Engineer: The target is the YcgL domain-containing protein CGSHiEE_04830 from Haemophilus influenzae: MLCAIYKSKKKLGSYLYVANREDFSLVPSVLLEHFGKPELVMMFNLLGRKALYNVDCNEVLETIKRQGFYLQIAKQDDGLFNSLSEIK

The starting binder is an antibody Fv: VH: EVQLVESGAEVKKPGSSVKVSCKASGDTLSNYVISWVRQAPGQGLEWMGGIIHSLGIENYAQKFQGRVTITADESTSTAYMELSSLRSEDTAVYYCARRRYDRSSRGAKYYGMDVWGQGTTVTVSS VL: QSALTQPASVSGSLGQSVTISCTGSSSDIIFGGVVSWYQQHPGKAPNLMIYDTNRASGVSNRFSGSKSGNTASLTISGLQAEDEADYYCSSYLYSQLSVFGGGTKLTVL

Co-folded model of the target and the binder:
């Protein structure tokens, strides 16, 4: 399964993963406001043999299936994204 | 006018399963999240999970993960919640509710749960 | 522990105003989702009053919602006897998970 990975210029170190390139229609609009304009980093095969740095590919895959996107939060985030990682 | 009509009350033994239906009349499941919320006697509201059927998306509260399955049938505009391995503390009223959402190129906007079913009483006793 | 904390009860006299608080464990619970308020009378299903800071259709302008810091608030002005009910806050988060506060019983004196 391919996904598109985007970085945030507003929230440095945060990344947004979507199933289809340029399709943010499943991402909550308030999240996109905080994330800022997404900048494409790469297309990635979640079922391939390669790993992502500091990211569990199985978790990303399951989260995209469950909710339509995956948000990777920077460690120094200002708190607006922290609840997403703790409330699963 | 849209209504959510739930299936009738159930009495179950511990260890069994229950499946509650929630039929939307006067509308389809498109553009809605169908959520399941329960309330034990004298207790508060507890979210169990939800489904966005048109998108194939389903989410569950961690407490119920592995015991709850939420499904939907678009052709009958009906959602289902199945809770397995029942215990006495699962005795509650089970509500379905709908939440509208709007998709655009700028993301998804979600609303509150504006339509609720009448509730289904499930009693688990030995 | 609940991610949303409400007082167990509040009271007010007819014609006065009351405010019910809903405090998140962090600001993400309040601003990282859609916070909603529900009214529930005994034996009945919950009824949507506020989503974010907007009133639901058909809800009196005596009901208003606000958010600041870690806290969402429901304010009911011009209290009437029919306002006596349980009130729940809820947040529908970016992750499409939802959580309810413990509920607040409003008594009208």
């Amino acid at each position: 399964m391919l996904c598109a990975i985007y970085k945030s210029k507003k929230k440095l170190g945060s990344y947004l993963y979507v199933a289809n390139r340029e399709d943010f229609s499943l991402v909550p609009s308030v999240l996109l406001e905080h994330f800022g304009k997404p900048e494409l980093v790469m297309m990635f095969n979640l079922l391939g043999r390669k790993a992502l740095y500091n990211v569990d590919c199985n978790e990303v895959l399951e989260t995209i299936k469950r909710q339509g996107f995956y948000l990777q939060i920077a460690k120094q985030d200002d708190g607006l994204f922290n609840s997403l990682s703790e409330i699963k | 006018e849209v209504q959510l009509v739930e299936s009738g009350a159930e009495v179950k033994k511990p260890g069994s399963s229950v499946k509650v239906s929630c039929k939307a009349s006067g509308d389809t499941l498109s553009n809605y999240v169908i959520s399941w919320v329960r309330q034990a006697p004298g207790q508060g509201l507890e979210w169990m999970g939800g489904i966005i059927h048109s998108l194939g998306i389903e989410n569950y509260a961690q407490k119920f993960q592995g015991r709850v399955t939420i499904t939907a049938d678009e052709s009958t505009s009906t959602a289902y919640m199945e809770l397995s391995s029942l215990r006495s503390e699962d005795t509650a009223v089970y509500y379905c509710a709908r939440r509208r959402y709007d998709r655009s190129s700028r993301g998804a906007k979600y609303y509150g749960m504006d339509v609720w079913g009448q509730g289904t009483t499930v009693t688990v006793s030995s | 522990q609940s991610a949303l904390t409400q007082p167990a009860s509040v009271s007010g006299s007819l014609g006065q105003s009351v405010t019910i608080s809903c405090t998140g464990s962090s600001s993400d619970i309040i601003f990282g989702g859609v916070v909603s308020w529900y009214q529930q009378h005994p034996g009945k299903a919950p009824n949507l009053m506020i989503y974010d800071t907007n009133r639901a259709s058909g809800v009196s302008n005596r009901f208003s919602g606000s958010k600041s810091g870690n806290t969402a608030s429901l304010t009911i002005s011009g209290l009437q006897a029919e306002d006596e009910a349980d009130y729940y806050c809820s947040s529908y988060l970016y992750s499409q998970l939802s959580v309810f506060g413990g509920g607040t019983k409003l008594t009208v004196l």

Where do they meet?

Analyst: Binder residues carry HC or LC for heavy or light chain, unprefixed residues are the target's, and numbering is sequential along each chain. CDR-H3 lies along target S25 to S29, and CDR-H2 reaches L26, R66 and Q67. The light chain covers P28, the helix bearing V30 and H34, and the stretch from G79 to K88. All structures and outcomes here are computed predictions, untested by experiment.

Engineer: Does HC A108I/LC I30L gain or lose predicted affinity?

Analyst: HC A108 rests against L26 and forms backbone hydrogen bonds with V27 and S29, while LC I30 has no lasting contact. The mutant gains predicted affinity and becomes the parent sequence, the base for further changes. Both positions keep their contact patterns, and some light chain packing on S83 and I87 disappears. Isoleucine may cover L26 more fully, but neither change is isolated.

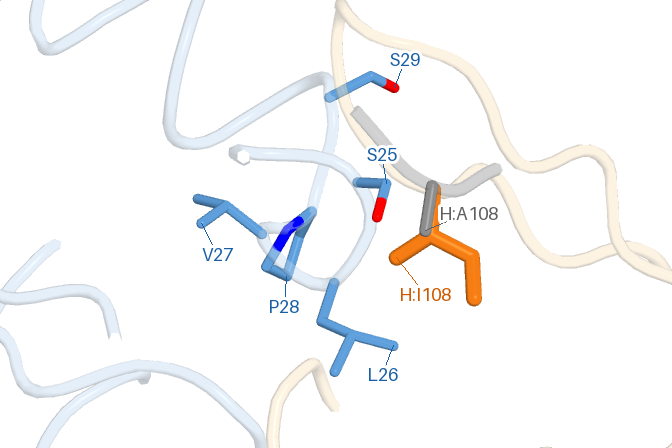
HC A108I beside target S25 to S29, with the old side chain gray, the new one orange and target residues blue. The close-ups each come from a single predicted structure, whose polar contacts are dashed; only those that persist from model to model count as bonds in the text.

Engineer: Is HC R103A/HC R106V predicted to be better, worse or a tie?

Analyst: HC R103 hydrogen bonds to S25 and lies against S25 and L26, while HC R106 grazes S29 and L32. The prediction is far worse, with no reliable placement on the target. Alanine cannot make those side chain hydrogen bonds, a plausible cause, though the valine may contribute.

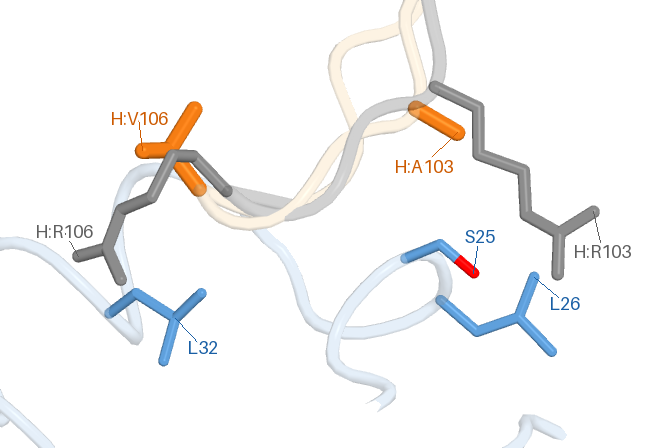
HC R103A/HC R106V with target S25, L26 and L32.

Engineer: What is the expected net effect on binding of HC I108W/HC K109Y/LC S95H?

Analyst: HC I108 holds L26 and the neighboring backbone, HC K109 brushes S29, and LC S95 skims Q67 and I87. A large net loss is expected, and the pose is uncertain. Two aromatic rings may crowd the backbone pairing, but the three changes cannot be separated.

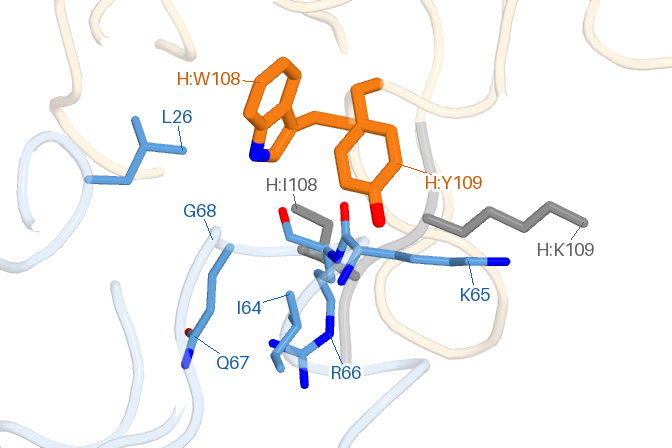
HC I108W/HC K109Y, parent overlaid on the mutant's pose, with target L26 and I64 to G68.

Engineer: How does HC S105W/HC G107V/LC Q96N alter the modelled interaction?

Analyst: The old contacts are all faint: HC S105 with F24, LC Q96 with Q67, and HC G107 with F24, S25, V27, S29 and L32. The modelled interaction is greatly diminished, and no dependable complex emerges. A glycine so close to the target may have no room for a side chain, though that is only one candidate.

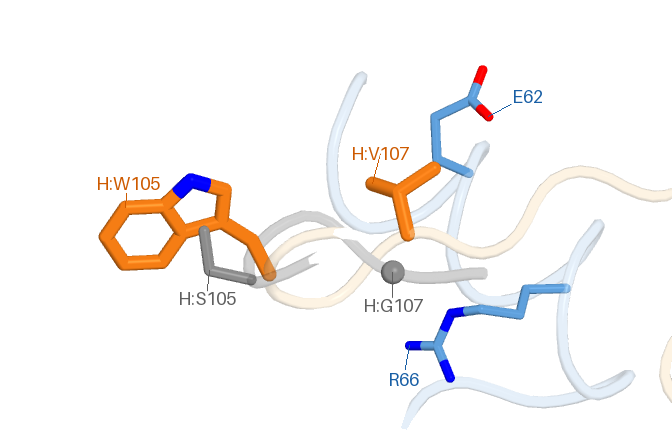
HC S105W/HC G107V, parent overlaid on the mutant's pose, with target E62 and R66.

Engineer: Does predicted affinity rise or fall with HC G107I/HC I108L?

Analyst: The glycine skirts the target loop, right beside the isoleucine that pairs with V27 and S29. Predicted affinity falls sharply, leaving the binding mode unresolved. Both mutants with a branched residue at HC 107 fare badly, suggesting a need for glycine's size or flexibility, although neither changes it alone.

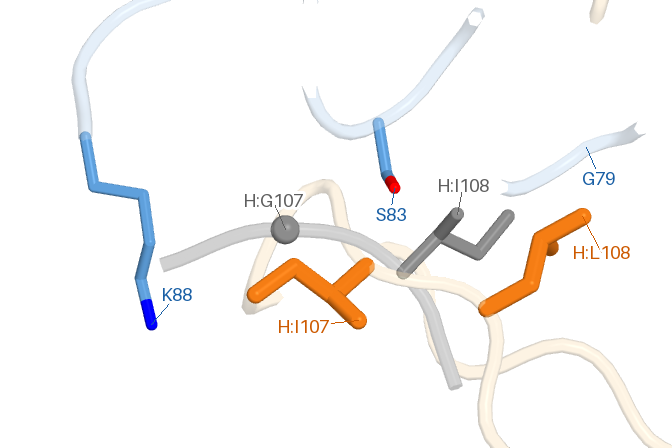
HC G107I/HC I108L, parent overlaid on the mutant's pose, with target G79, S83 and K88.

Engineer: Better, worse or tie: what is the prediction for HC I108A/LC Y94T?

Analyst: HC I108 sits against L26, and LC Y94 against P28, V30 and L84. The prediction is worse, without a trustworthy pose. Restoring alanine and introducing a small, polar threonine both remove nonpolar surface, so either could be responsible.

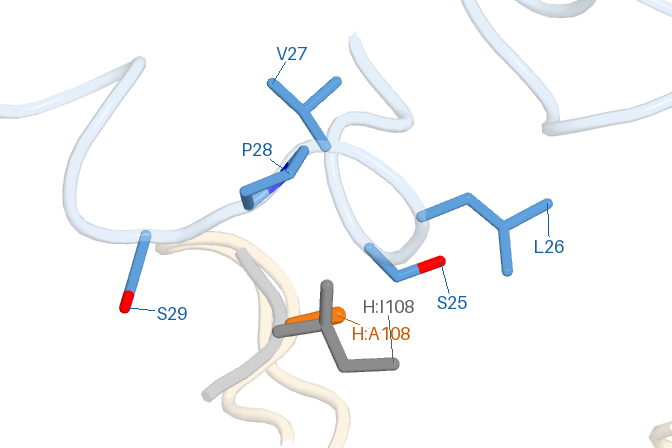
HC I108A with target S25 to S29.

Engineer: What net effect is computed for LC S27N/LC L97Y?

Analyst: LC S27 contacts S83, and LC L97 just reaches K88. There is essentially no net effect on computed binding, so the parent sequence stays. LC N27 adds a hydrogen bond to E86, while LC Y97 bonds to R66 and leans on I87 and K88. These polar contacts may only repay the cost of displacing water.

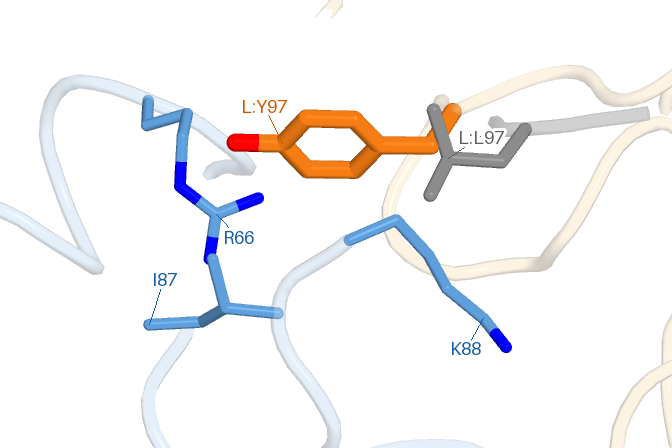
LC L97Y with target R66, I87 and K88.

Engineer: What happens to the modelled interaction with HC I57Y/HC R103V/LC Q96L?

Analyst: HC I57 and LC Q96 lightly touch R66 and Q67, respectively, and HC R103 bonds to S25. The modelled interaction is much diminished, with no credible docking. Losing the arginine is again a suspect, but the accompanying changes cloud the case.

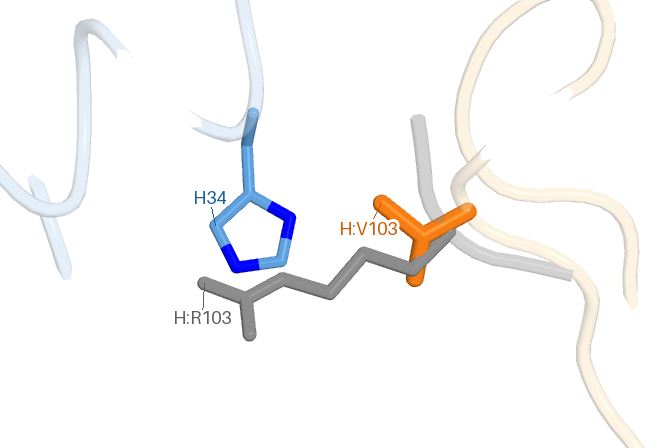
HC R103V, parent overlaid on the mutant's pose, with target H34.

Engineer: Is LC Y94V expected to gain or lose affinity?

Analyst: The tyrosine lies across P28, V30 and L84. Expected affinity is about unchanged. Valine keeps P28 and L84 but gives up V30, and contacts appear elsewhere, including LC F31 with H34. A smaller nonpolar group seems sufficient here.

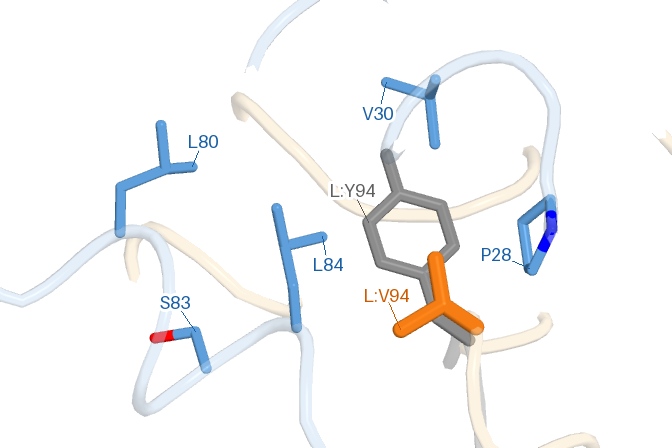
LC Y94V with target P28, V30, L80 and L84.

Engineer: How would you tag the prediction for LC Y94F: better, worse or tie?

Analyst: This removes only the hydroxyl from the ring that meets P28, V30 and L84. It is a predicted tie. Phenylalanine retains those partners, suggesting that the hydroxyl adds little in this parent sequence.

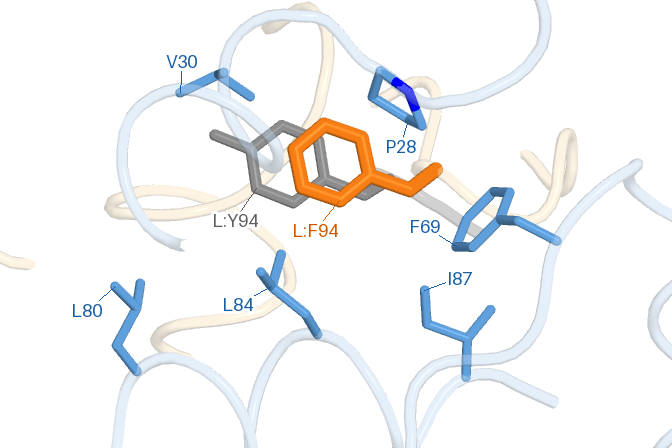
LC Y94F with target P28, V30, F69 and L84.

Engineer: And the net effect of LC Y94I on predicted binding?

Analyst: A branched aliphatic group replaces the ring on that same patch. No appreciable net effect is predicted, so tyrosine stays. Isoleucine contacts P28, L80 and L84. Together, the single changes suggest that this patch accepts hydrophobic side chains of various shapes.

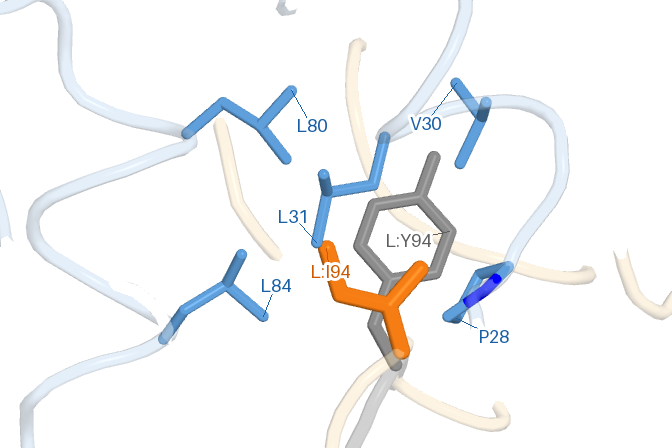
LC Y94I with target P28, V30, L80 and L84.

Engineer: How does HC R103L alter the computed interaction?

Analyst: The arginine hydrogen bonds to S25, including its backbone, and rests on L26. The computed interaction is severely diminished, and the binder has no well-defined position. This change isolates the arginine. Leucine offers nonpolar bulk but no side chain donors, so arginine's reach and polar tip probably matter.

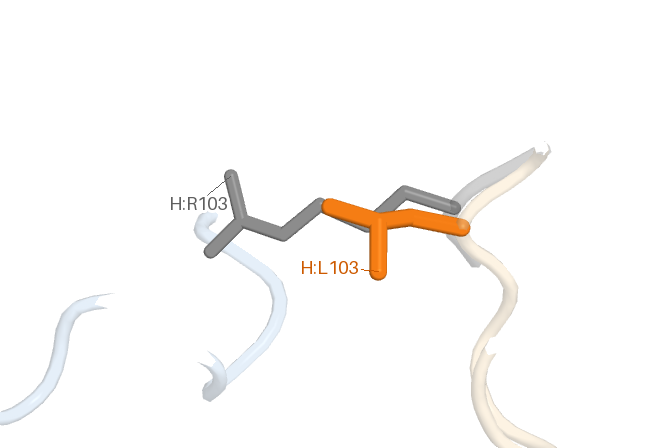
HC R103L, parent overlaid on the mutant's pose, with no target residue near enough to draw.

Engineer: Does HC I57Y alone gain or lose predicted affinity?

Analyst: HC I57 only brushes R66. Predicted affinity stays about level, and the change is not kept. Tyrosine spreads over L26 and K65 to Q67 and bonds to the G68 backbone, but HC R103 loses its bond to the S25 backbone, possibly offsetting that. The tie also points toward HC R103V as the problem in the earlier triple mutant.

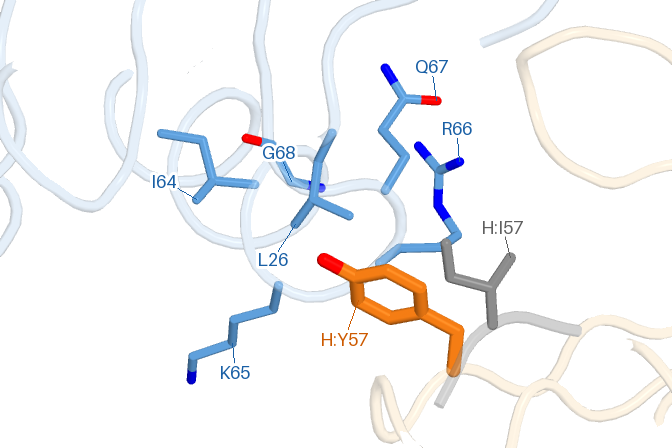
HC I57Y with target L26 and I64 to G68.

Engineer: Is HC I108P/LC Y94F/LC S98M modelled as better, worse or a tie?

Analyst: HC I108 pairs with the V27 and S29 backbone, LC Y94 covers P28, V30 and L84, and LC S98 has no stable partner. It is modelled as far worse, with no convincing arrangement. Proline lacks an amide hydrogen and could break the pairing. LC Y94F is neutral alone, but the methionine cannot be excluded.

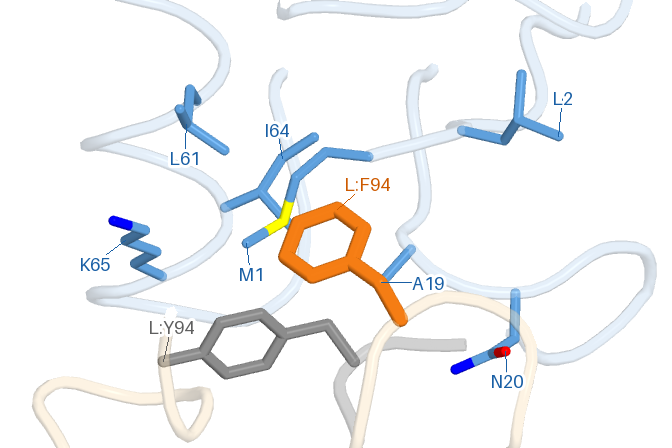
LC Y94F, parent overlaid on the mutant's pose, with target M1, L2, L61 and I64.

Engineer: What net effect on binding is expected from LC G32L?

Analyst: LC G32 makes no persistent target contact. A large net gain is expected, and this becomes the parent sequence. Leucine reaches H34 and L80, the pose shifts, HC I57 meets Q67, and HC E58 pairs backbones with R66. The leucine probably fills empty space and seats the binder more favorably.

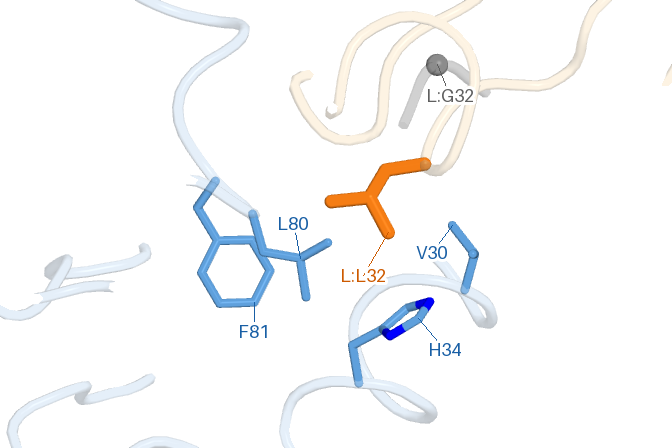
LC G32L with target V30, H34, L80 and F81.

Engineer: How does HC I57L/LC G33L/LC S95P alter the predicted interaction?

Analyst: HC I57 now lies against L26 and Q67, LC G33 lacks a regular partner, and LC S95 grazes Q67. The predicted interaction is enhanced, and all three changes are kept. HC L57 and LC P95 inherit the old contacts, while LC L33 meets V30. As the pose shifts again, LC V34 reaches V30, LC Y92 reaches P28, and LC Y94 trades L31 for F69. Better burial of V30 and P28 may explain the gain, though no change earns sole credit.

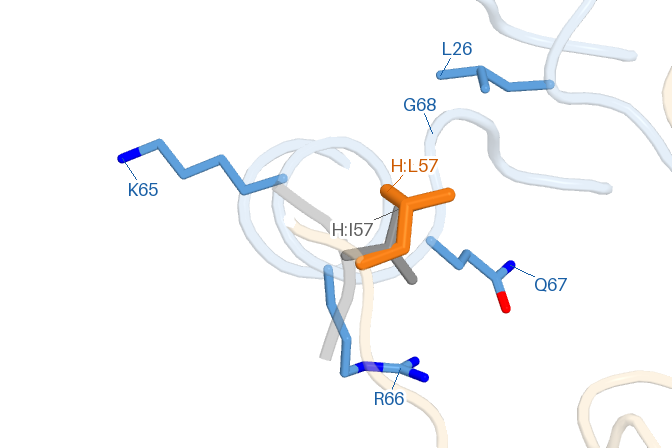
HC I57L with target L26 and K65 to G68.

Engineer: Which design ranks highest overall?

Analyst: The one carrying HC I57L/HC A108I/LC I30L/LC G32L/LC G33L/LC S95P, which has a confidently modelled interface and is predicted to bind far better than the start: VH: EVQLVESGAEVKKPGSSVKVSCKASGDTLSNYVISWVRQAPGQGLEWMGGIIHSLGLENYAQKFQGRVTITADESTSTAYMELSSLRSEDTAVYYCARRRYDRSSRGIKYYGMDVWGQGTTVTVSS VL: QSALTQPASVSGSLGQSVTISCTGSSSDILFLLVVSWYQQHPGKAPNLMIYDTNRASGVSNRFSGSKSGNTASLTISGLQAEDEADYYCSSYLYPQLSVFGGGTKLTVL

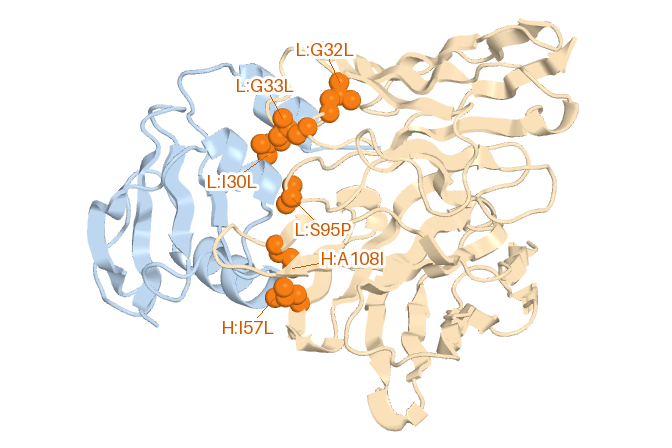
The whole final complex, target pale blue and binder pale orange, with side chains that differ from the start as orange spheres.

Engineer: What does this target want from a binder?

Analyst: The predictions favor a CDR-H3 fitted closely to S25 through S29, with arginine at HC 103 bonding to S25, isoleucine at HC 108 pairing with the target backbone, and probably glycine at HC 107. Alongside, HC L57 covers L26 and Q67, and HC E58 pairs backbones with R66.

On the light chain they favor nonpolar side chains around P28, V30 and H34. Leucine at LC 32 gives the clearest predicted gain, although in the final pose LC L30 is the one contacting H34, with LC L33 on V30. LC 94 accepts several hydrophobic residues in the earlier pose, and its tyrosine ends up against F69, bonded to the L71 backbone.

They argue against replacing HC R103 and, less certainly, against bulk at HC 107 or tryptophan or proline at HC 108. Extra hydrogen bonds to E86, R66 or G68 from new side chains bring no predicted advantage.